A nanobody against a DNA base-flipping protein

A glutamine on a helix near the start of the target, a DNA base-flipping protein, sits in the middle of this binding site. The starting nanobody meets it with both its framework and CDR3, the third of its binding loops. Everything said here about structure and binding comes from computational prediction, with nothing measured.

Target sequence: MDTHDSFPQRVWQIVAAIPEGYVTTYGDVARLAGSPRAARQVGGVLKRLPEGSSLPWHRVVNRHGIISLTGPDLQRQRQALLAEGVVVSGDGRIDMQRFRWVY

Starting binder: DVQLVESGGGLVQPGGSLRLSCAASGFTLNDYNMGWFRQAPGKEREFIGTISRGSDKTWYAVSEKGRFTISRDNSKNTLYLQMNSLRPEDTAVYYCARLDINPSTGLQIYWGQGTLVTVSS

The predicted pose of the binder on its target:
Amino acid sequence: MDTHDSFPQRVWQIVAAIPEGYVTTYGDVARLAGSPRAARQVGGVLKRLPEGSSLPWHRVVNRHGIISLTGPDLQRQRQALLAEGVVVSGDGRIDMQRFRWVY
Amino acid sequence: DVQLVESGGGLVQPGGSLRLSCAASGFTLNDYNMGWFRQAPGKEREFIGTISRGSDKTWYAVSEKGRFTISRDNSKNTLYLQMNSLRPEDTAVYYCARLDINPSTGLQIYWGQGTLVTVSS
Repeated sequence: MDTHDSFPQRVWQIVAAIPEGYVTTYGDVARLAGSPRAARQVGGVLKRLPEGSSLPWHRVVNRHGIISLTGPDLQRQRQALLAEGVVVSGDGRIDMQRFRWVY
Repeated sequence: DVQLVESGGGLVQPGGSLRLSCAASGFTLNDYNMGWFRQAPGKEREFIGTISRGSDKTWYAVSEKGRFTISRDNSKNTLYLQMNSLRPEDTAVYYCARLDINPSTGLQIYWGQGTLVTVSS
């Protein structure tokens, strides 16, 4: 196993694989990237995406199935998920039994 | 045996175009998420983008907006990278890769051998 690939790039590769209409958690991404304790670092990687990136960061939510952003950023992520058929409450809650990525 | 063989690299002038091919054997391309990477001299390998298994949806991690396009021809089991408006900084070895996500072992990457693209006058 080659573990010398950068952690940010492994995060990008996993997030790119999340299918439309599904979500996963920061913790799941961290575990799949080989660093199961690095959920906060996943969040940092996604926040620092290059401008113009089409990576589907909107498909990543917290361990409770809630969008962790607030205000206009919450609504932006919520609108992206709604466009993909994911049901999201006004305050950013998602039924993870229904929408969690099964890989 | 899983094999990925890139071709189509070479010397190209700035502003030019090049299409890279990645011939896959030992598996059906459409069943897997596939990606393109590049590595310029002295730099880390850089993720360019991916095409999703079972669909034509693509994602680009590099801010090359509109210059690079990933596509797949399932009848030829071949992945493509179309590169337009090439610049000297695009000089790199280009790799295709199969991106496996396994619940027990996580992300596993199967690399091609690479094809060199040189952009210079």

Residues are numbered sequentially along each chain, without an antibody numbering scheme. The glutamine is target Q13, and the binder's F37, F47 and L107 surround it. Each trial makes substitutions in the running best, initially the starting binder, and is judged against it.

Is predicted binding tighter or looser after N33E, P103E and L107T?

Result: Much looser. In the binder's CDR3, L107 rests against target R10, Q13 and I14, with a backbone hydrogen bond to target L32. P103 lies against target Y103 and bonds through its backbone to target R31, while N33 in CDR1 only grazes target A17. The variant cannot be placed reliably. Trading nonpolar contacts for polar or charged groups may be the cost, though no single substitution can be blamed.

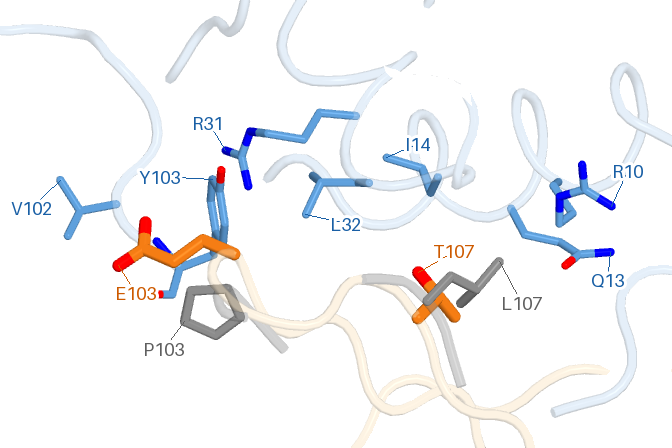
L107T and P103E laid onto the earlier pose near target R10, Q13, I14, R31 and Y103, with old side chains gray, new ones orange and target residues blue. The close-ups each come from a single predicted structure, whose polar contacts are dashed; a bond that most other predictions lack is treated as absent in the text.

Are K57Q and W59L likely to hurt the interaction?

Result: Yes, they are predicted to hurt it. In CDR2, K57 forms a salt bridge with target E20. W59 hydrogen-bonds to the backbone of target A16 and spreads over target A16, S54, L55, P56 and R59. Glutamine has no charge, and leucine lacks tryptophan's broad ring and its hydrogen-bond donor. Either loss could explain why the variant finds no dependable position.

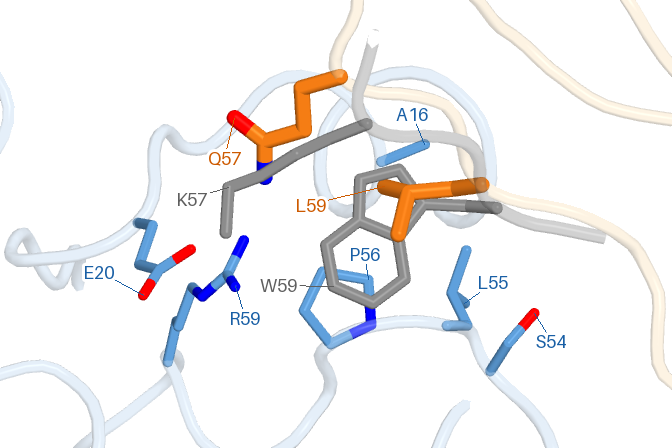
W59L and K57Q beside target A16, E20, S54, L55, P56 and R59.

Weaker or stronger: the binder with N33Y, N102D and G106Y?

Result: Far weaker, by prediction. N33 brushes target A17, and the CDR3 residues N102 and G106 brush target L32, so there is little direct contact to lose. The variant's placement is uncertain. A tyrosine in place of glycine might crowd or reshape the loop, but the contacts do not settle the cause.

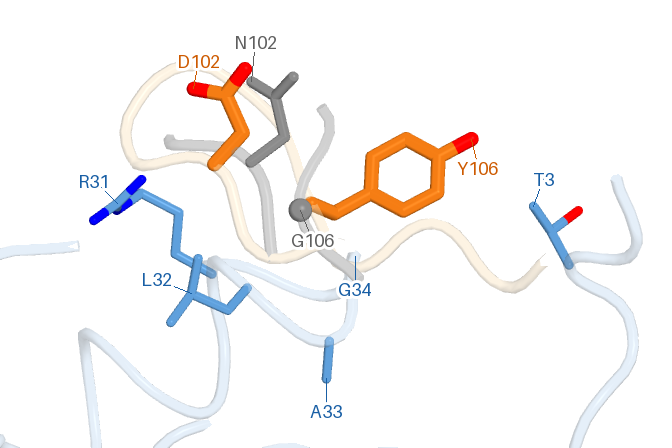
G106Y and N102D near target R31, L32, A33 and G34.

Does binding come out tighter or looser after K57Y, W59V and L107F?

Result: Much looser in the model, with no trustworthy docking arrangement. Tyrosine cannot replace the salt bridge to target E20, and valine offers far less surface than tryptophan to the patch around target A16. Phenylalanine also brings a rigid ring to leucine's place beside target I14, so both CDR2 and CDR3 may be disturbed.

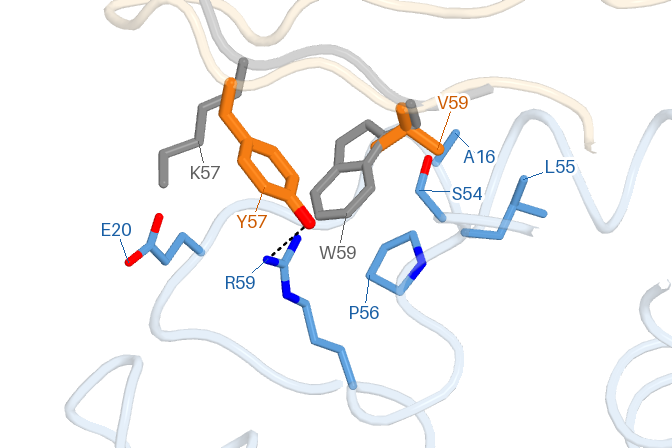
W59V and K57Y with target A16, E20, S54, L55 and R59.

Should L29V and N30S be expected to harm binding?

Result: No, predicted binding stays about the same. Neither CDR1 position keeps contact with the target before or after, which probably explains the tolerance. Elsewhere, the binder's W59 exchanges a contact with target P56 for one with target W12. The substitutions are not carried forward.

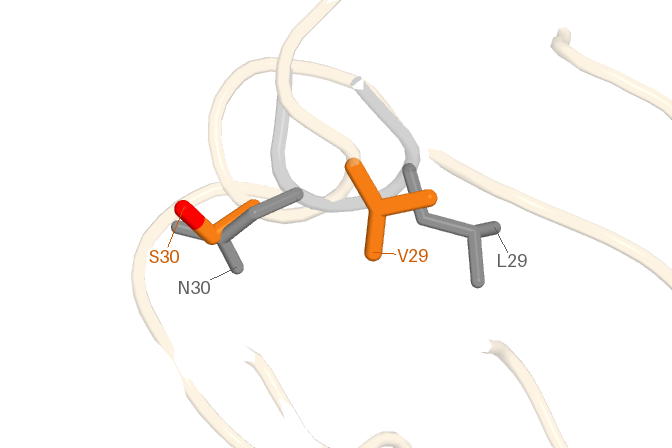
L29V and N30S, with no target residue close enough to draw.

Is the binder weaker or stronger with T50S and Q108G?

Result: Weaker, as computed. T50 in CDR2 touches target A16, and serine lacks the methyl group that may suit this small nonpolar partner. Q108 in CDR3 has no lasting target contact, but glycine there could make the loop floppier. With no clear pose for the variant, both explanations remain open.

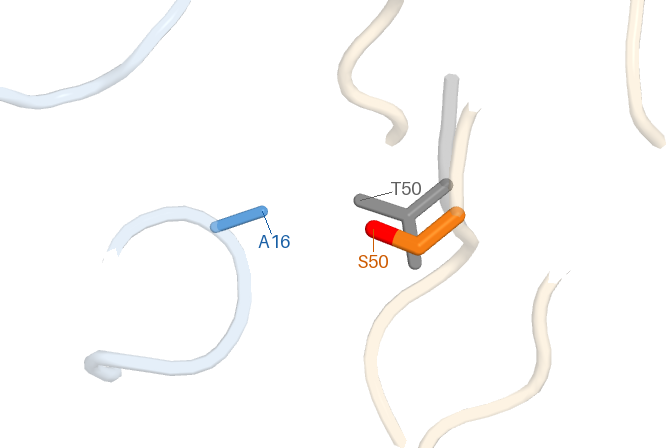
T50S next to target A16.

Tighter or looser binding after G106I and L107I?

Result: Much looser, the prediction says. These neighbors sit where CDR3 makes its backbone hydrogen bond to target L32. Isoleucine is as greasy as leucine, but it branches next to the backbone, and two in a row may distort this stretch. The variant has no well-defined binding position, suggesting that hydrophobicity alone is not enough here.

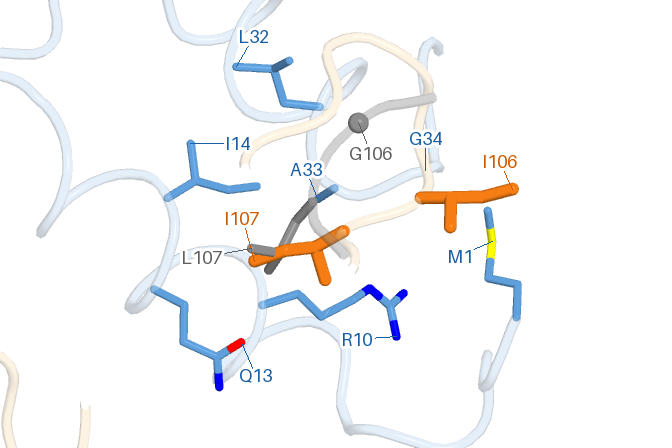
L107I and G106I laid onto the earlier pose, near target R10, Q13, I14 and L32.

Is the pairing of W59L and L107T likely to hurt?

Result: Yes, it is predicted to hurt badly. It shrinks the binder side chain covering target A16 and L55, and puts a shorter, polar one against target R10, Q13 and I14. No reliable complex emerges, plausibly because two separate patches lose packing at once.

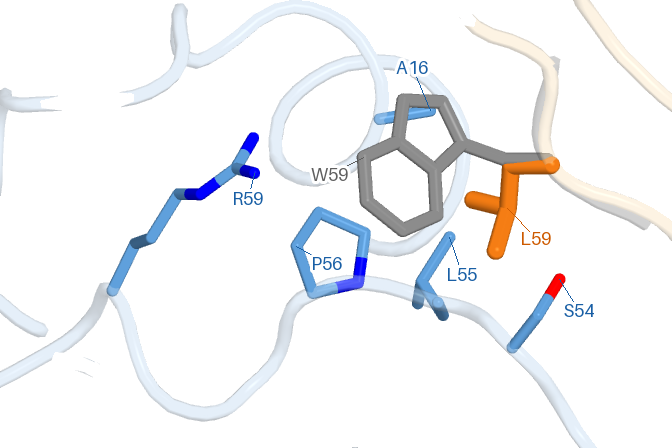
W59L laid onto the earlier pose beside target A16, S54, L55, P56 and R59.

Weaker or stronger: the binder carrying G106E and L107I?

Result: Weaker in the prediction. A charged side chain replaces the glycine beside target L32, and the leucine against the target helix again changes shape. The setback is smaller than with G106I and L107I, so glutamate may be easier to accommodate at binder position 106 than isoleucine. The pose is too uncertain to show why.

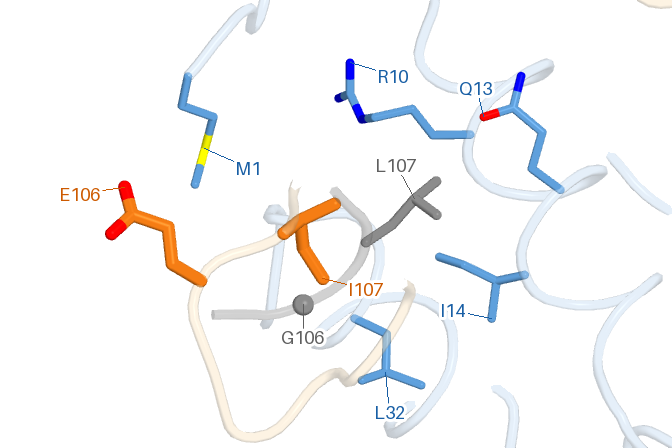
L107I and G106E laid onto the earlier pose, with target R10, Q13, I14 and L32.

Do P103R and I109T make binding tighter or looser?

Result: Tighter, as modelled, and this becomes the running best. The binder's R103 keeps proline's backbone hydrogen bond to target R31 and its contact with target Y103. Further along CDR3, I109 skims target D5 and Q13, whereas T109 skims only Q13. Binder W59 gains target W12 and loses P56, but that also happens with L29V and N30S, to no benefit. The contacts leave the improvement unexplained.

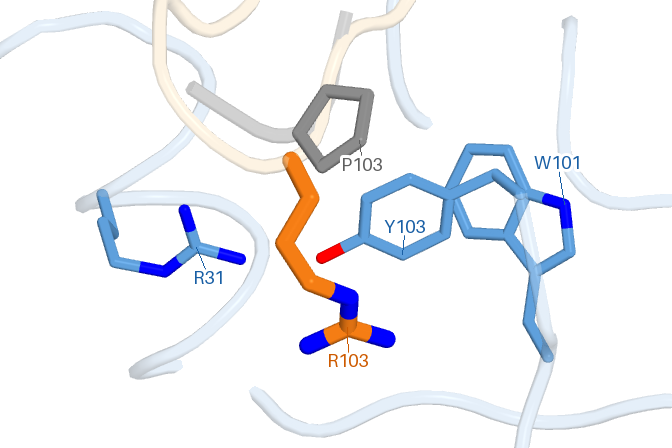
P103R near target R31, W101 and Y103.

Would I101V, G106H and L107F damage the interaction?

Result: Yes, the computed damage is severe. The binder's I101, in CDR3, nestles among target I14, L32, W101 and Y103, a hydrophobic cluster that the shorter valine may fill less well. The other substitutions add rings near target L32 and I14. The variant cannot be positioned with confidence, so underfilling and crowding are both possible.

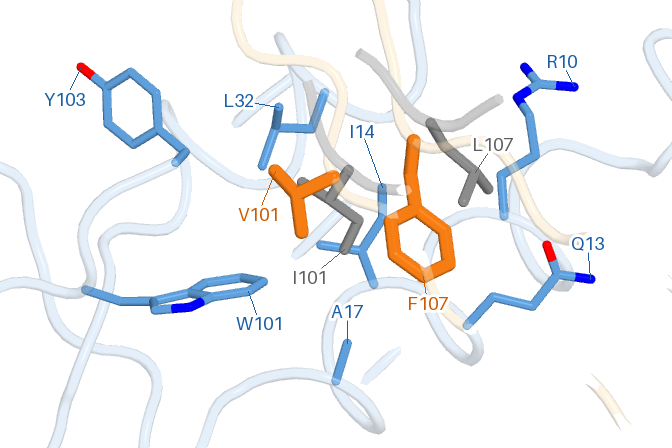
L107F and I101V among target R10, Q13, I14, L32, W101 and Y103.

Weaker or stronger: the binder with L29I, N33H and S52I?

Result: Stronger, by prediction, and all three join the running best. In CDR2, S52 hardly reaches target A16, while I52 sits against it. H33 keeps the contact with target A17 that N33 has by this stage, and binder position 29 stays out of the interface. Better nonpolar cover for the target's alanines is a reasonable explanation, although no substitution is tested alone.

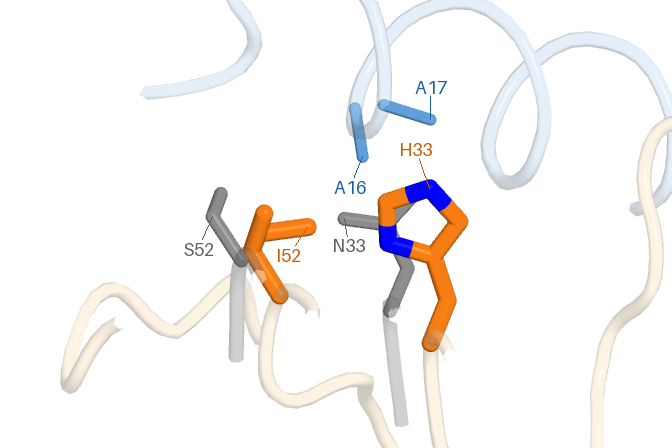
N33H and S52I beside target A16 and A17.

Is binding tighter or looser with W59F and L107V?

Result: Much looser in the model. In the running best, W59 spans target W12, A16, S54 and L55, and L107 still lies against target R10, Q13 and I14. Both replacements are hydrophobic but smaller, and the variant has no convincing pose. Size and shape seem to matter at one or both positions.

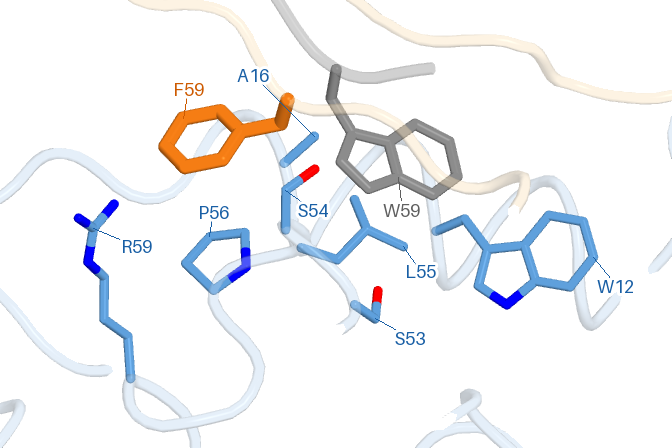
W59F with target W12, A16, S54 and L55.

Are N102G and R103K likely to hurt binding?

Result: No, they are predicted to help, and both enter the running best. G102 touches target L32 and Y103 as lightly as N102 does, and K103 preserves the backbone bond to target R31 and the contact with target Y103. In the binder's framework, F37 gains contact with target D5, and W111 with target H4. Glycine may let the loop settle differently, but its effect cannot be separated from lysine's.

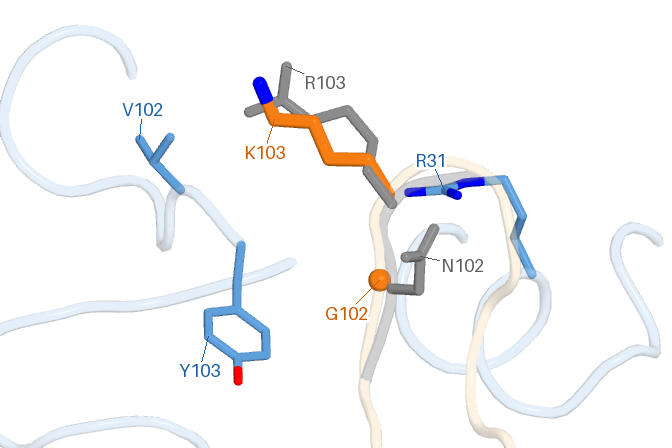
R103K and N102G near target R31, V102 and Y103.

Do L99R and L107F give a weaker or stronger binder?

Result: A far weaker one, as computed. L99 in CDR3 only grazes target Q13, whereas R99 hydrogen-bonds to it and forms a salt bridge with target D5. F107 still touches target R10, Q13 and I14, but the backbone hydrogen bond to target L32 is gone. The ring may push the loop out of place, or burying arginine may cost more than its bonds repay. Added contacts do not guarantee a better design.

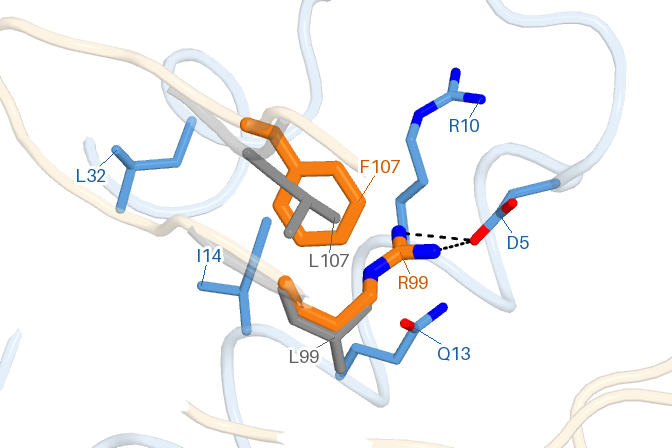
L107F and L99R with target D5, R10, Q13, I14 and L32.

Tighter or looser binding after W59I and G102Y?

Result: Much looser, according to the prediction. Isoleucine probably cannot reach from target W12 to L55 as tryptophan does, and tyrosine adds bulk where glycine sits near target L32 and Y103. The variant's position is unresolved, and neither substitution is kept.

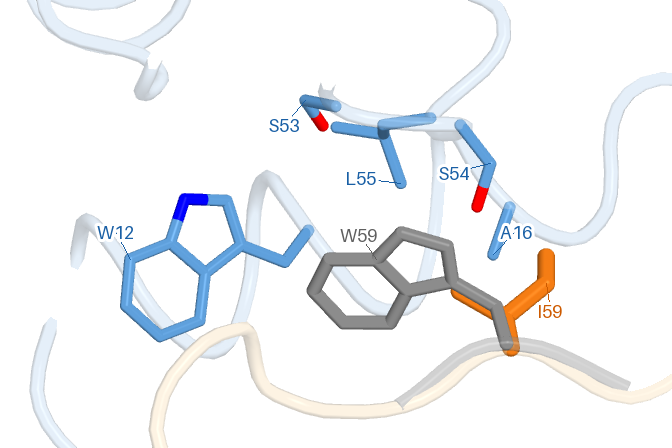
W59I laid onto the earlier pose near target W12, A16, S54 and L55.

The best design overall carries L29I, N33H, S52I, N102G, P103K and I109T. It is predicted to be far better than the starting binder, and its interface is modelled with confidence.

Final binder: DVQLVESGGGLVQPGGSLRLSCAASGFTINDYHMGWFRQAPGKEREFIGTIIRGSDKTWYAVSEKGRFTISRDNSKNTLYLQMNSLRPEDTAVYYCARLDIGKSTGLQTYWGQGTLVTVSS

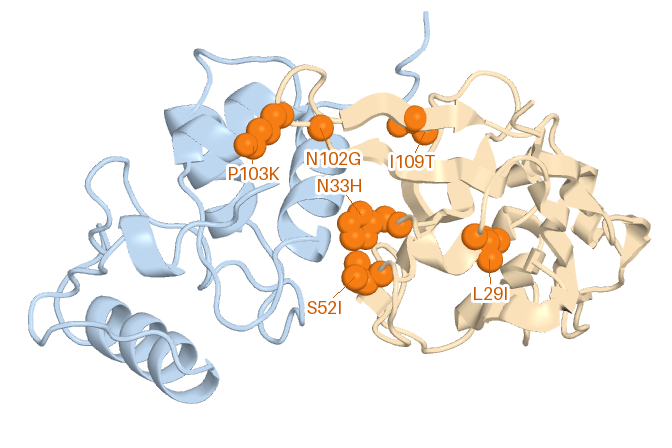
The final complex, with the target pale blue, the binder pale orange and side chains that differ from the start as orange spheres.

So what does this target want? The predictions favor a binder with a broad tryptophan at position 59, covering target W12, A16, S54 and L55, and a leucine at 107, lying against the target helix with its backbone bonded to target L32. Every trial replacing either fares worse, though always alongside other substitutions. The favored design also keeps hydrophobic I101 against target L32, W101 and Y103, and positive K57 opposite target E20. Its framework residues F37, R45, F47, A61 and W111 hold the target's first helix and the stretch before it, but no trial tests alternatives there.

Around that core, the predictions favor binder H33 and I52 near the target's alanines, and G102 paired with K103. Binder position 103 keeps its backbone bond as proline, arginine or lysine, while the variant containing glutamate does poorly. The combinations to avoid are those that shrink the binder's W59 or I101, remove the charge of K57, reshape L107 or put a bulky side chain at G106.